Client: How does the starting design sit on YrbA from Paulinella?

The target: MMSFQQIYQAICTLIPDAIIEIEDLTGTGDHISVQVISSTFTGLSRVKQHKLIYESLKKELTGGTIHAVVLNTKAL

The starting nanobody: QVQLVESGGGLVQAGGSLRLSCAASGRTSDIDFTGWFRQAPGKEREFVAVVIGSGVMTDYAHSVKGRFTISRDNAKNTVYLQMNSLKPEDTAVYYCAVDLPFSDSDEYDYWGQGTQVTVSS

Predicted structure:
């Protein structure tokens, strides 16, 4: 299983107040759901929210161990 | 510098399925985000789904989650929207759009012309 701690830390680097819930959708560690709740998203369009999350995770995703990530972003 | 062509729309009975296609051409190597949006008559355009990066990361509007699946075929520069369990409320013109990595805009950079989806009860 890819470390959920690595995902958590990558998101928190760019979004320090993020509340993050990660779920292993298939039990194999490579299809995950990531919910990110942050006051940083308040006032941001969904487009900007997606850009911020992708920027925080793109290095982890290019490592090739995660095959699918379903996002859920939520403003406080 | 990017052209988008939607296809796959049409008339379908409630409970049915359709698969929309968004074929991209031009300078496609810079696309980071490909999204589907929809607009029903008299309503504002709304987000439906997005696929991000090489196709690994996705998000969906709450109203379509569990029924719609977005996917990307990188070899064909084509993004699909599989729409299952269709409802009359899904009736709209569906647009695909793409965004480039360095855009600071709240809107996607390039848009298709749209394809009509009509779901009859």
């Amino acid at each position: 299983m890819m470390s959920f701690q690595q995902i958590y830390q990558a998101i928190c680097t760019l979004i320090p107040d993020a509340i993050i819930e990660i779920e292993d959708l298939t039990g194999t560690g490579d299809h995950i759901s990531v919910q990110v709740i942050s006051s940083t998203f308040t006032g941001l369009s969904r487009v900007k929210q997606h850009k911020l999350i992708y920027e925080s995770l793109k290095k982890e995703l290019t490592g090739g161990t995660i095959h699918a990530v379903v996002l859920n972003t939520k403003a406080l | 510098q990017v052209q988008l062509v939607e296809s796959g729309g049409g008339l379908v009975q409630a409970g049915g399925s359709l698969r929309l296609s968004c074929a991209a051409s031009g300078r496609t190597s810079d696309i980071d985000f490909t999204g589907w949006f929809r607009q029903a008559p008299g309503k504002e355009r709304e987000f439906v789904a997005v696929v991000i990066g090489s196709g690994v990361m996705t998000d969906y509007a709450h109203s379509v989650k569990g029924r719609f699946t977005i996917s990307r075929d990188n070899a064909k520069n084509t993004v699909y929207l599989q729409m299952n369990s269709l409802k009359p409320e899904d009736t709209a013109v569906y647009y695909c759009a793409v965004d480039l990595p360095f855009s600071d805009s709240d809107e996607y950079d390039y848009w298709g012309q749209g394809t009509q989806v009509t779901v009859s009860s």

Consultant: Structures and outcomes here are all computed, with no experiment behind them. Numbering is sequential along each chain, not by an antibody scheme. The nanobody's CDR2 pairs backbone to backbone with the target strand at Val69 and Leu71, while its Asp59 forms a salt bridge with target Arg46. CDR1 rests on the helix bearing target His50, Lys51 and Tyr54, and CDR3 reaches target Ser45, Val47, Lys48 and Lys51.

Client: Do phenylalanine 33 to arginine and valine 56 to isoleucine together increase binding, decrease it or leave it unchanged?

Consultant: Predicted binding decreases sharply, and no reliable pose emerges. Phe33 lay against target His50, Lys51 and Tyr54, and Val56 against target His67. Arginine might repel that lysine, but the changes can't be separated.

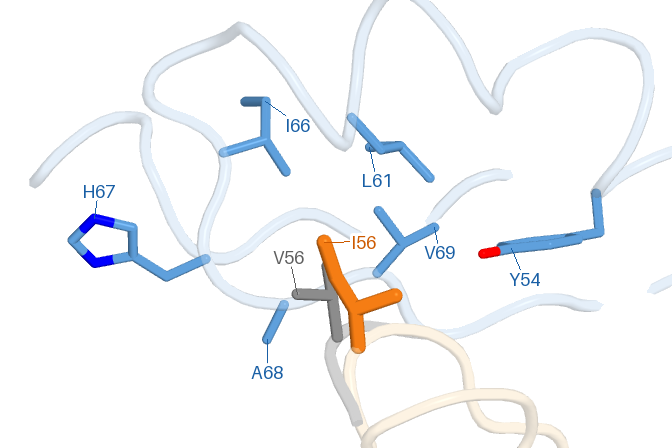
Valine 56 to isoleucine near target His67 and Val69, with the old side chain gray, the new orange and target residues blue. Dashes in these pictures mark polar contacts in a single prediction; only those that persist from model to model count as bonds in the text.

Client: Is threonine 58 to serine with aspartate 59 to glutamine an improvement or a regression?

Consultant: A large predicted regression, with no dependable placement. Thr58 paired with the target strand through its backbone, which serine may hold less firmly. Glutamine lacks the charge that linked Asp59 to target Arg46.

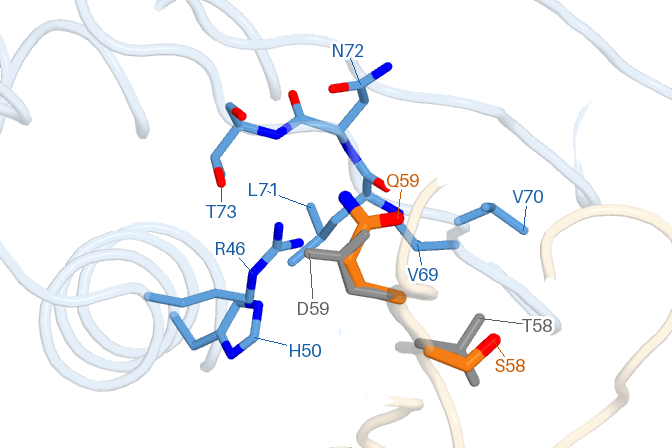
Threonine 58 to serine and aspartate 59 to glutamine, overlaid on the earlier pose near target Arg46 and Leu71.

Client: How does aspartate 106 to glutamine affect binding?

Consultant: It leaves predicted binding about as is. Like aspartate, glutamine hydrogen-bonds to target Ser45 and lies against Lys48, so charge seems dispensable here. The starting design remains the current lead.

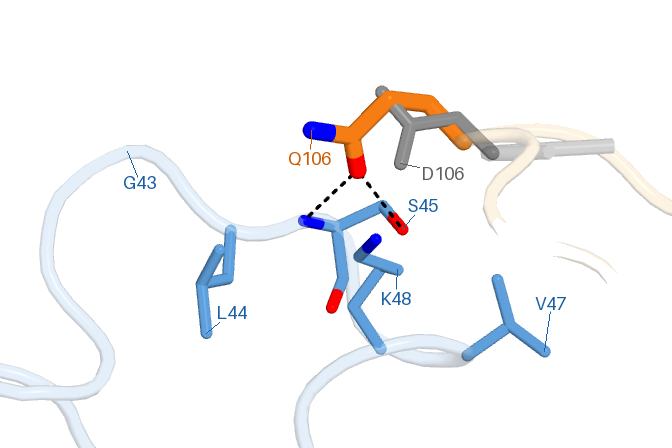
Aspartate 106 to glutamine beside target Ser45 and Lys48.

Client: Which binds more tightly, the current lead or a design with aspartate 59 to tryptophan and aspartate 106 to tryptophan?

Consultant: The current lead, by far, in the predictions. The variant finds no convincing pose. Bulky rings may not fit where the aspartates met target Arg46, His50 and Ser45.

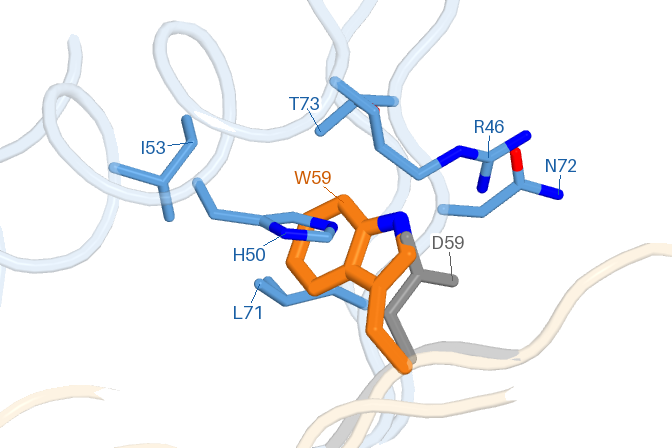
Aspartate 59 to tryptophan, overlaid on the earlier pose near target Arg46 and His50.

Client: How would you classify the effect of phenylalanine 33 to methionine with aspartate 59 to glutamate?

Consultant: Predicted binding increases, and this becomes the current lead. Met33 keeps only target His50 of the ring's partners. The longer Glu59 retains the bridge to target Arg46 and reaches Asn72 and Thr73, hydrogen-bonding to the latter. That reach may help, though neither change is tested alone.

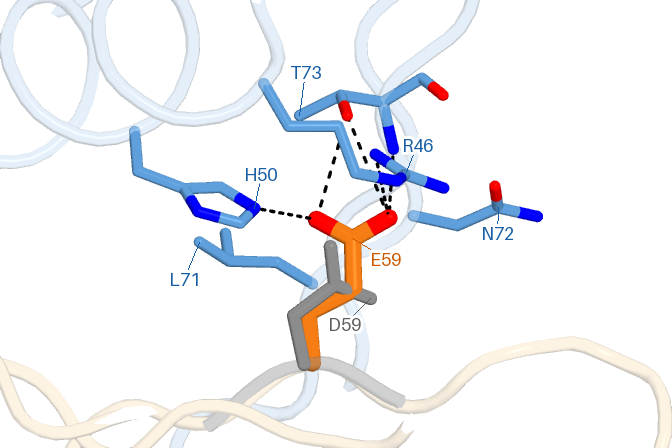
Aspartate 59 to glutamate among target Arg46, His50 and Thr73.

Client: Is isoleucine 52 to phenylalanine with aspartate 106 to threonine a step forward or back?

Consultant: A long step back, as modelled. Phe52 adds target Lys51 to isoleucine's partners, His50 and Tyr54, but the pose shifts and binder Phe47 leaves target Arg46 and His50. Thr106 only grazes target Lys48, where aspartate had a salt bridge. The larger ring may displace the nanobody.

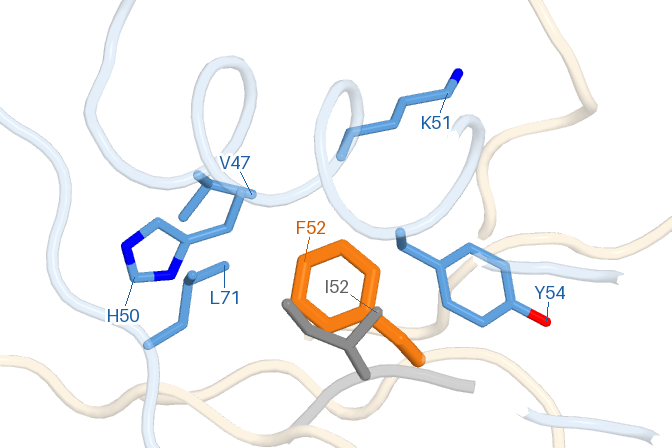
Isoleucine 52 to phenylalanine near target His50, Lys51 and Tyr54.

Client: What do valine 56 to methionine and tyrosine 108 to valine do?

Consultant: They erode predicted binding badly. Met56 preserves the strand pairing, trading target Ala68 for Leu61. Val108 hardly reaches target Val47, which tyrosine covered, and losing that cover is a plausible cause.

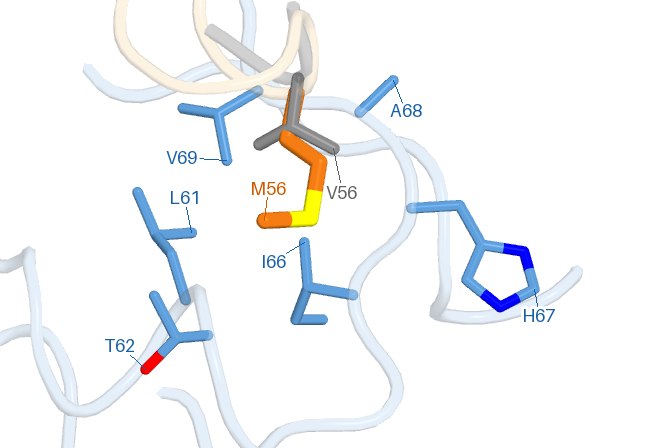
Valine 56 to methionine near target Leu61, His67 and Ala68.

Client: Which holds tighter, the current lead or a design with glycine 53 to arginine and glutamate 59 to leucine?

Consultant: The current lead is predicted to, by a wide margin, and the variant has no trustworthy pose. Leucine cannot replace Glu59's polar bonds to target Arg46, His50 and Thr73. Arginine may also crowd the loop where glycine skimmed target Tyr54.

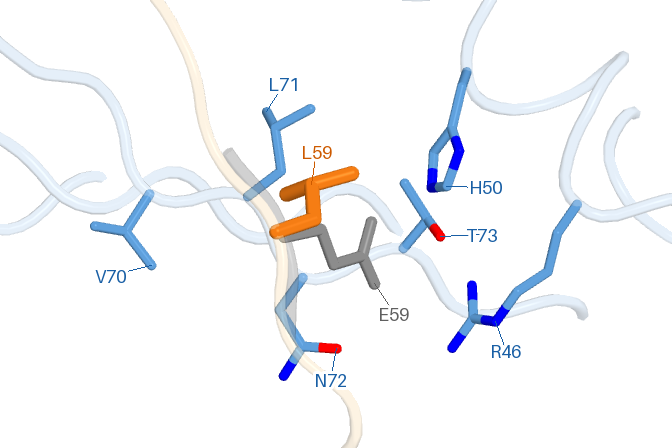
Glutamate 59 to leucine, overlaid on the earlier pose near target Arg46, His50 and Thr73.

Client: Does binding rise, fall or hold with valine 50 to serine and valine 56 to isoleucine?

Consultant: It falls steeply in the predictions. Binder Ser50 hydrogen-bonds to target His50 where valine gave nonpolar contact, possibly a poor exchange. Ile56 keeps the strand pairing but takes over target Leu61, which binder Met57 loses.

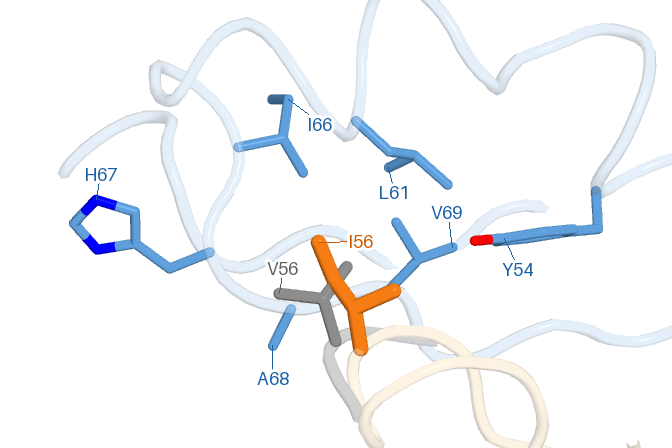
Valine 56 to isoleucine beside target Leu61, His67 and Val69.

Client: Is threonine 58 to phenylalanine with glutamate 59 to threonine an improvement or a regression?

Consultant: A major predicted regression. Phe58 keeps its backbone bonds and spreads over target Ala68, Val69 and Val70, but Thr59 gives up target Arg46 and Thr73. The added nonpolar contact apparently doesn't compensate.

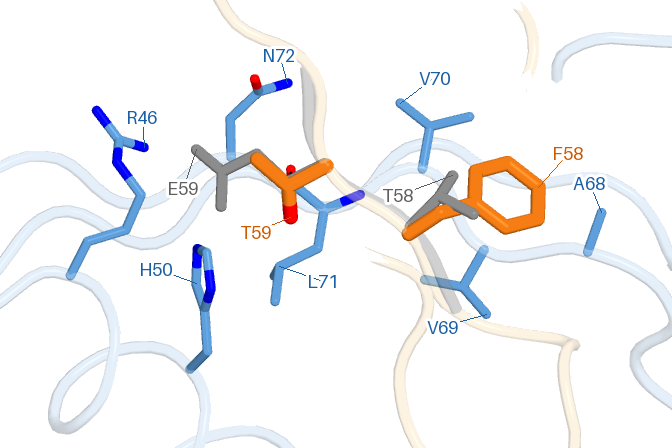
Threonine 58 to phenylalanine and glutamate 59 to threonine along target Ala68 to Asn72.

Client: How do glutamate 59 to aspartate and proline 101 to arginine alter binding?

Consultant: They boost predicted binding, giving a new current lead. Asp59 keeps its hydrogen bond to target His50 but loses Arg46 and Thr73. Arg101 merely brushes target Lys51, where proline had no lasting contact. Yet binder Met33 now touches that lysine, and the backbone of binder Leu100 bonds to it. Removing proline may let the loop settle, though the credit is uncertain.

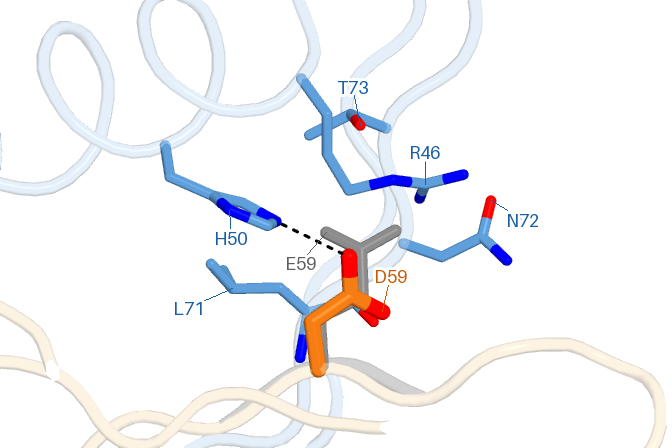
Glutamate 59 to aspartate near target Arg46, His50 and Leu71.

Client: Between the current lead and aspartate 32 to leucine, which binds more tightly?

Consultant: The current lead, with a large predicted advantage. The variant cannot be placed reliably. Asp32 simply rested on target Tyr54, which leucine could also do, so the contacts don't explain this.

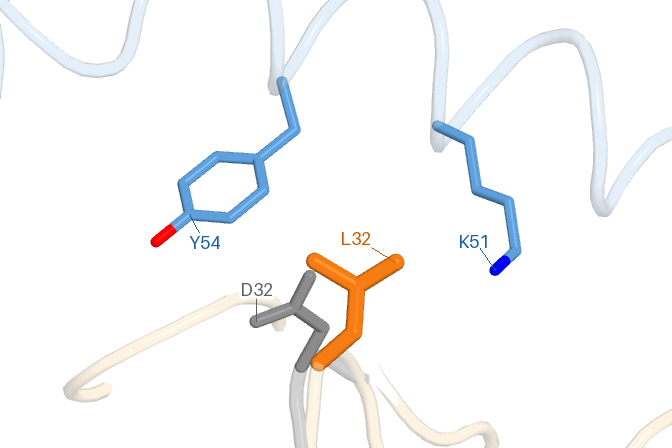
Aspartate 32 to leucine, overlaid on the earlier pose near target Lys51 and Tyr54.

Client: Which way does binding go with glycine 53 to serine and threonine 58 to isoleucine?

Consultant: Far down, by prediction. Ser53 presses on target Tyr54 and Leu61, which glycine scarcely reached, and Ile58 adds target Val70. However, binder Val56 loses target His67 and Ala68, hinting that the extra bulk unseats CDR2.

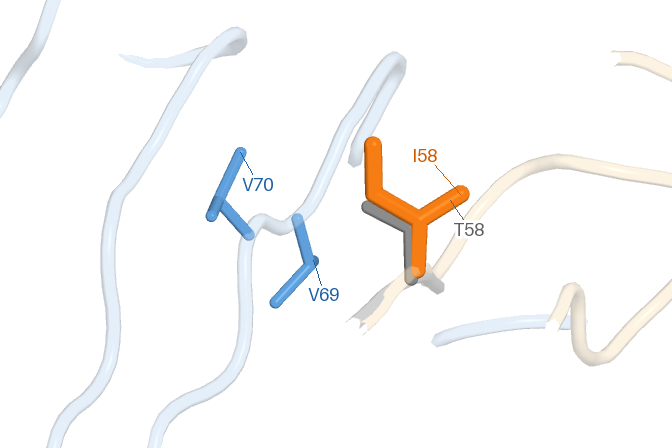
Threonine 58 to isoleucine beside target Val69 and Val70.

Client: Is aspartate 99 to threonine better or worse than the current lead?

Consultant: Better in predicted binding, and it becomes the current lead. Thr99 rests against target Lys51 instead of forming a salt bridge, and binder Asp32 leaves target Tyr54 to take over that bridge. Perhaps the lysine is better served from CDR1.

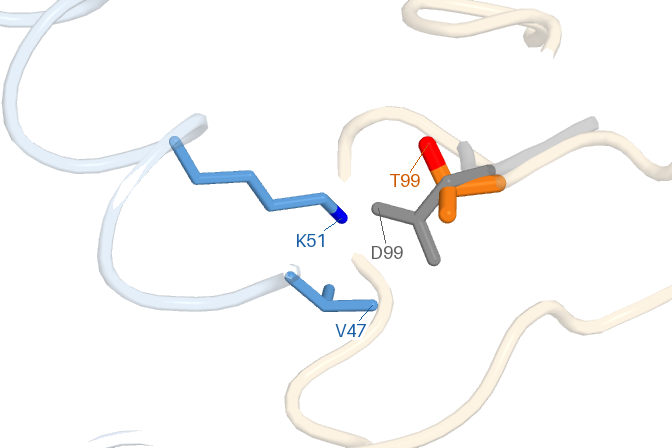
Aspartate 99 to threonine near target Val47 and Lys51.

Client: What does aspartate 32 to leucine do in this background?

Consultant: It erodes predicted binding. Leucine touches target Lys51 and Tyr54 but cannot form the salt bridge, and binder Met33 and Leu100 lose that lysine too. Since leucine also hurt before this bridge existed, aspartate may additionally support the loop's shape.

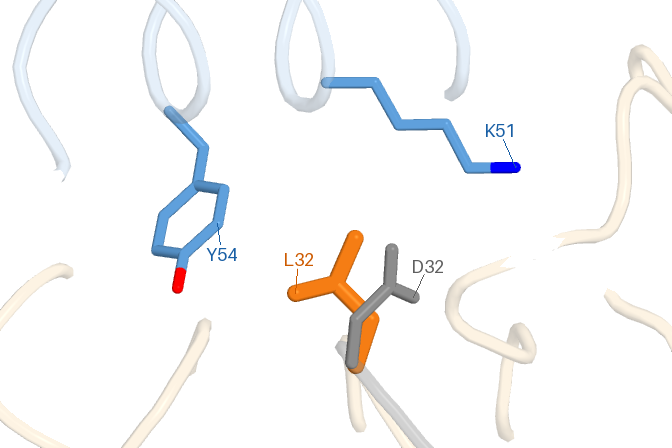
Aspartate 32 to leucine beside target Lys51 and Tyr54.

Client: And which binds more tightly, the current lead or aspartate 32 to leucine with aspartate 59 to glutamate?

Consultant: The current lead is expected to. Glu59 reaches target Asn72 and Thr73 again, but Leu32 brings the same losses around target Lys51, which the longer acid apparently cannot offset.

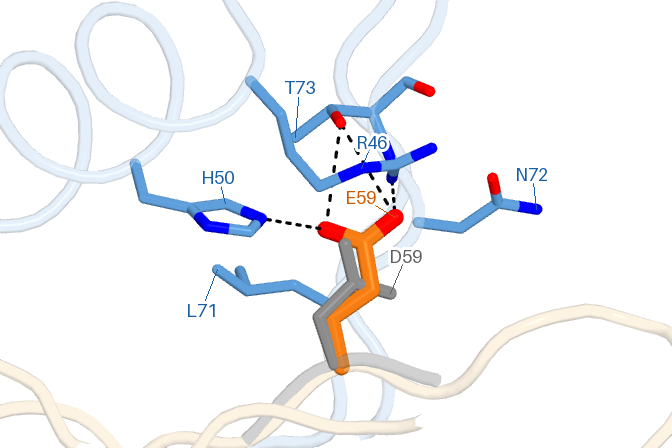
Aspartate 59 to glutamate near target His50, Asn72 and Thr73.

Client: Which design is best overall?

Consultant: The one carrying phenylalanine 33 to methionine, aspartate 99 to threonine and proline 101 to arginine, with aspartate restored at 59. Its predicted binding is far better than the start's, though confidence in the interface is moderate.

Its sequence: QVQLVESGGGLVQAGGSLRLSCAASGRTSDIDMTGWFRQAPGKEREFVAVVIGSGVMTDYAHSVKGRFTISRDNAKNTVYLQMNSLKPEDTAVYYCAVTLRFSDSDEYDYWGQGTQVTVSS

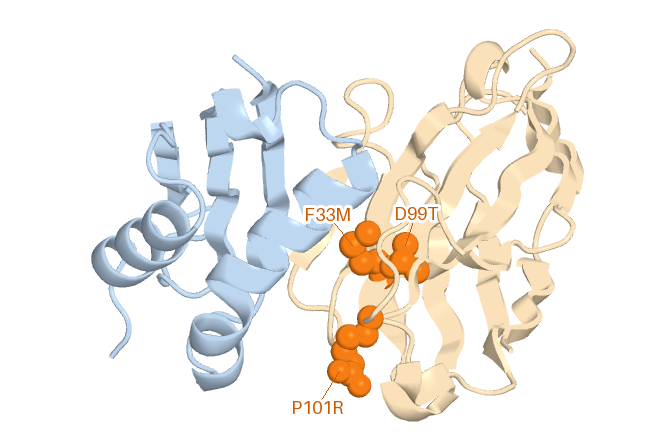
The final complex, with the target pale blue, the binder pale orange and side chains that differ from the start as orange spheres.

Client: So what does this target want from a binder?

Consultant: The predictions favor CDR2 backbone pairing with target Val69 and Leu71, through binder Val56 and Thr58, with Met57 filling the space by target Tyr54 and Leu61. Target His50 suits nonpolar cover from binder Met33, Phe47, Val50 and Ile52, plus a hydrogen bond from an acid at 59.

Around target Lys51, they favor binder Asp32 as the charged partner, a small neutral residue at 99 and CDR3 backbone hydrogen bonds. Binder Tyr108 covers target Val47, and position 106 accepts aspartate or glutamine beside target Ser45 and Lys48.

They disfavor leucine at 32 most clearly. Designs that remove the acid at 59, shrink Tyr108 or enlarge 52, 53, 56 or 58 also fare poorly, but those changes come in pairs, so each warning is tentative.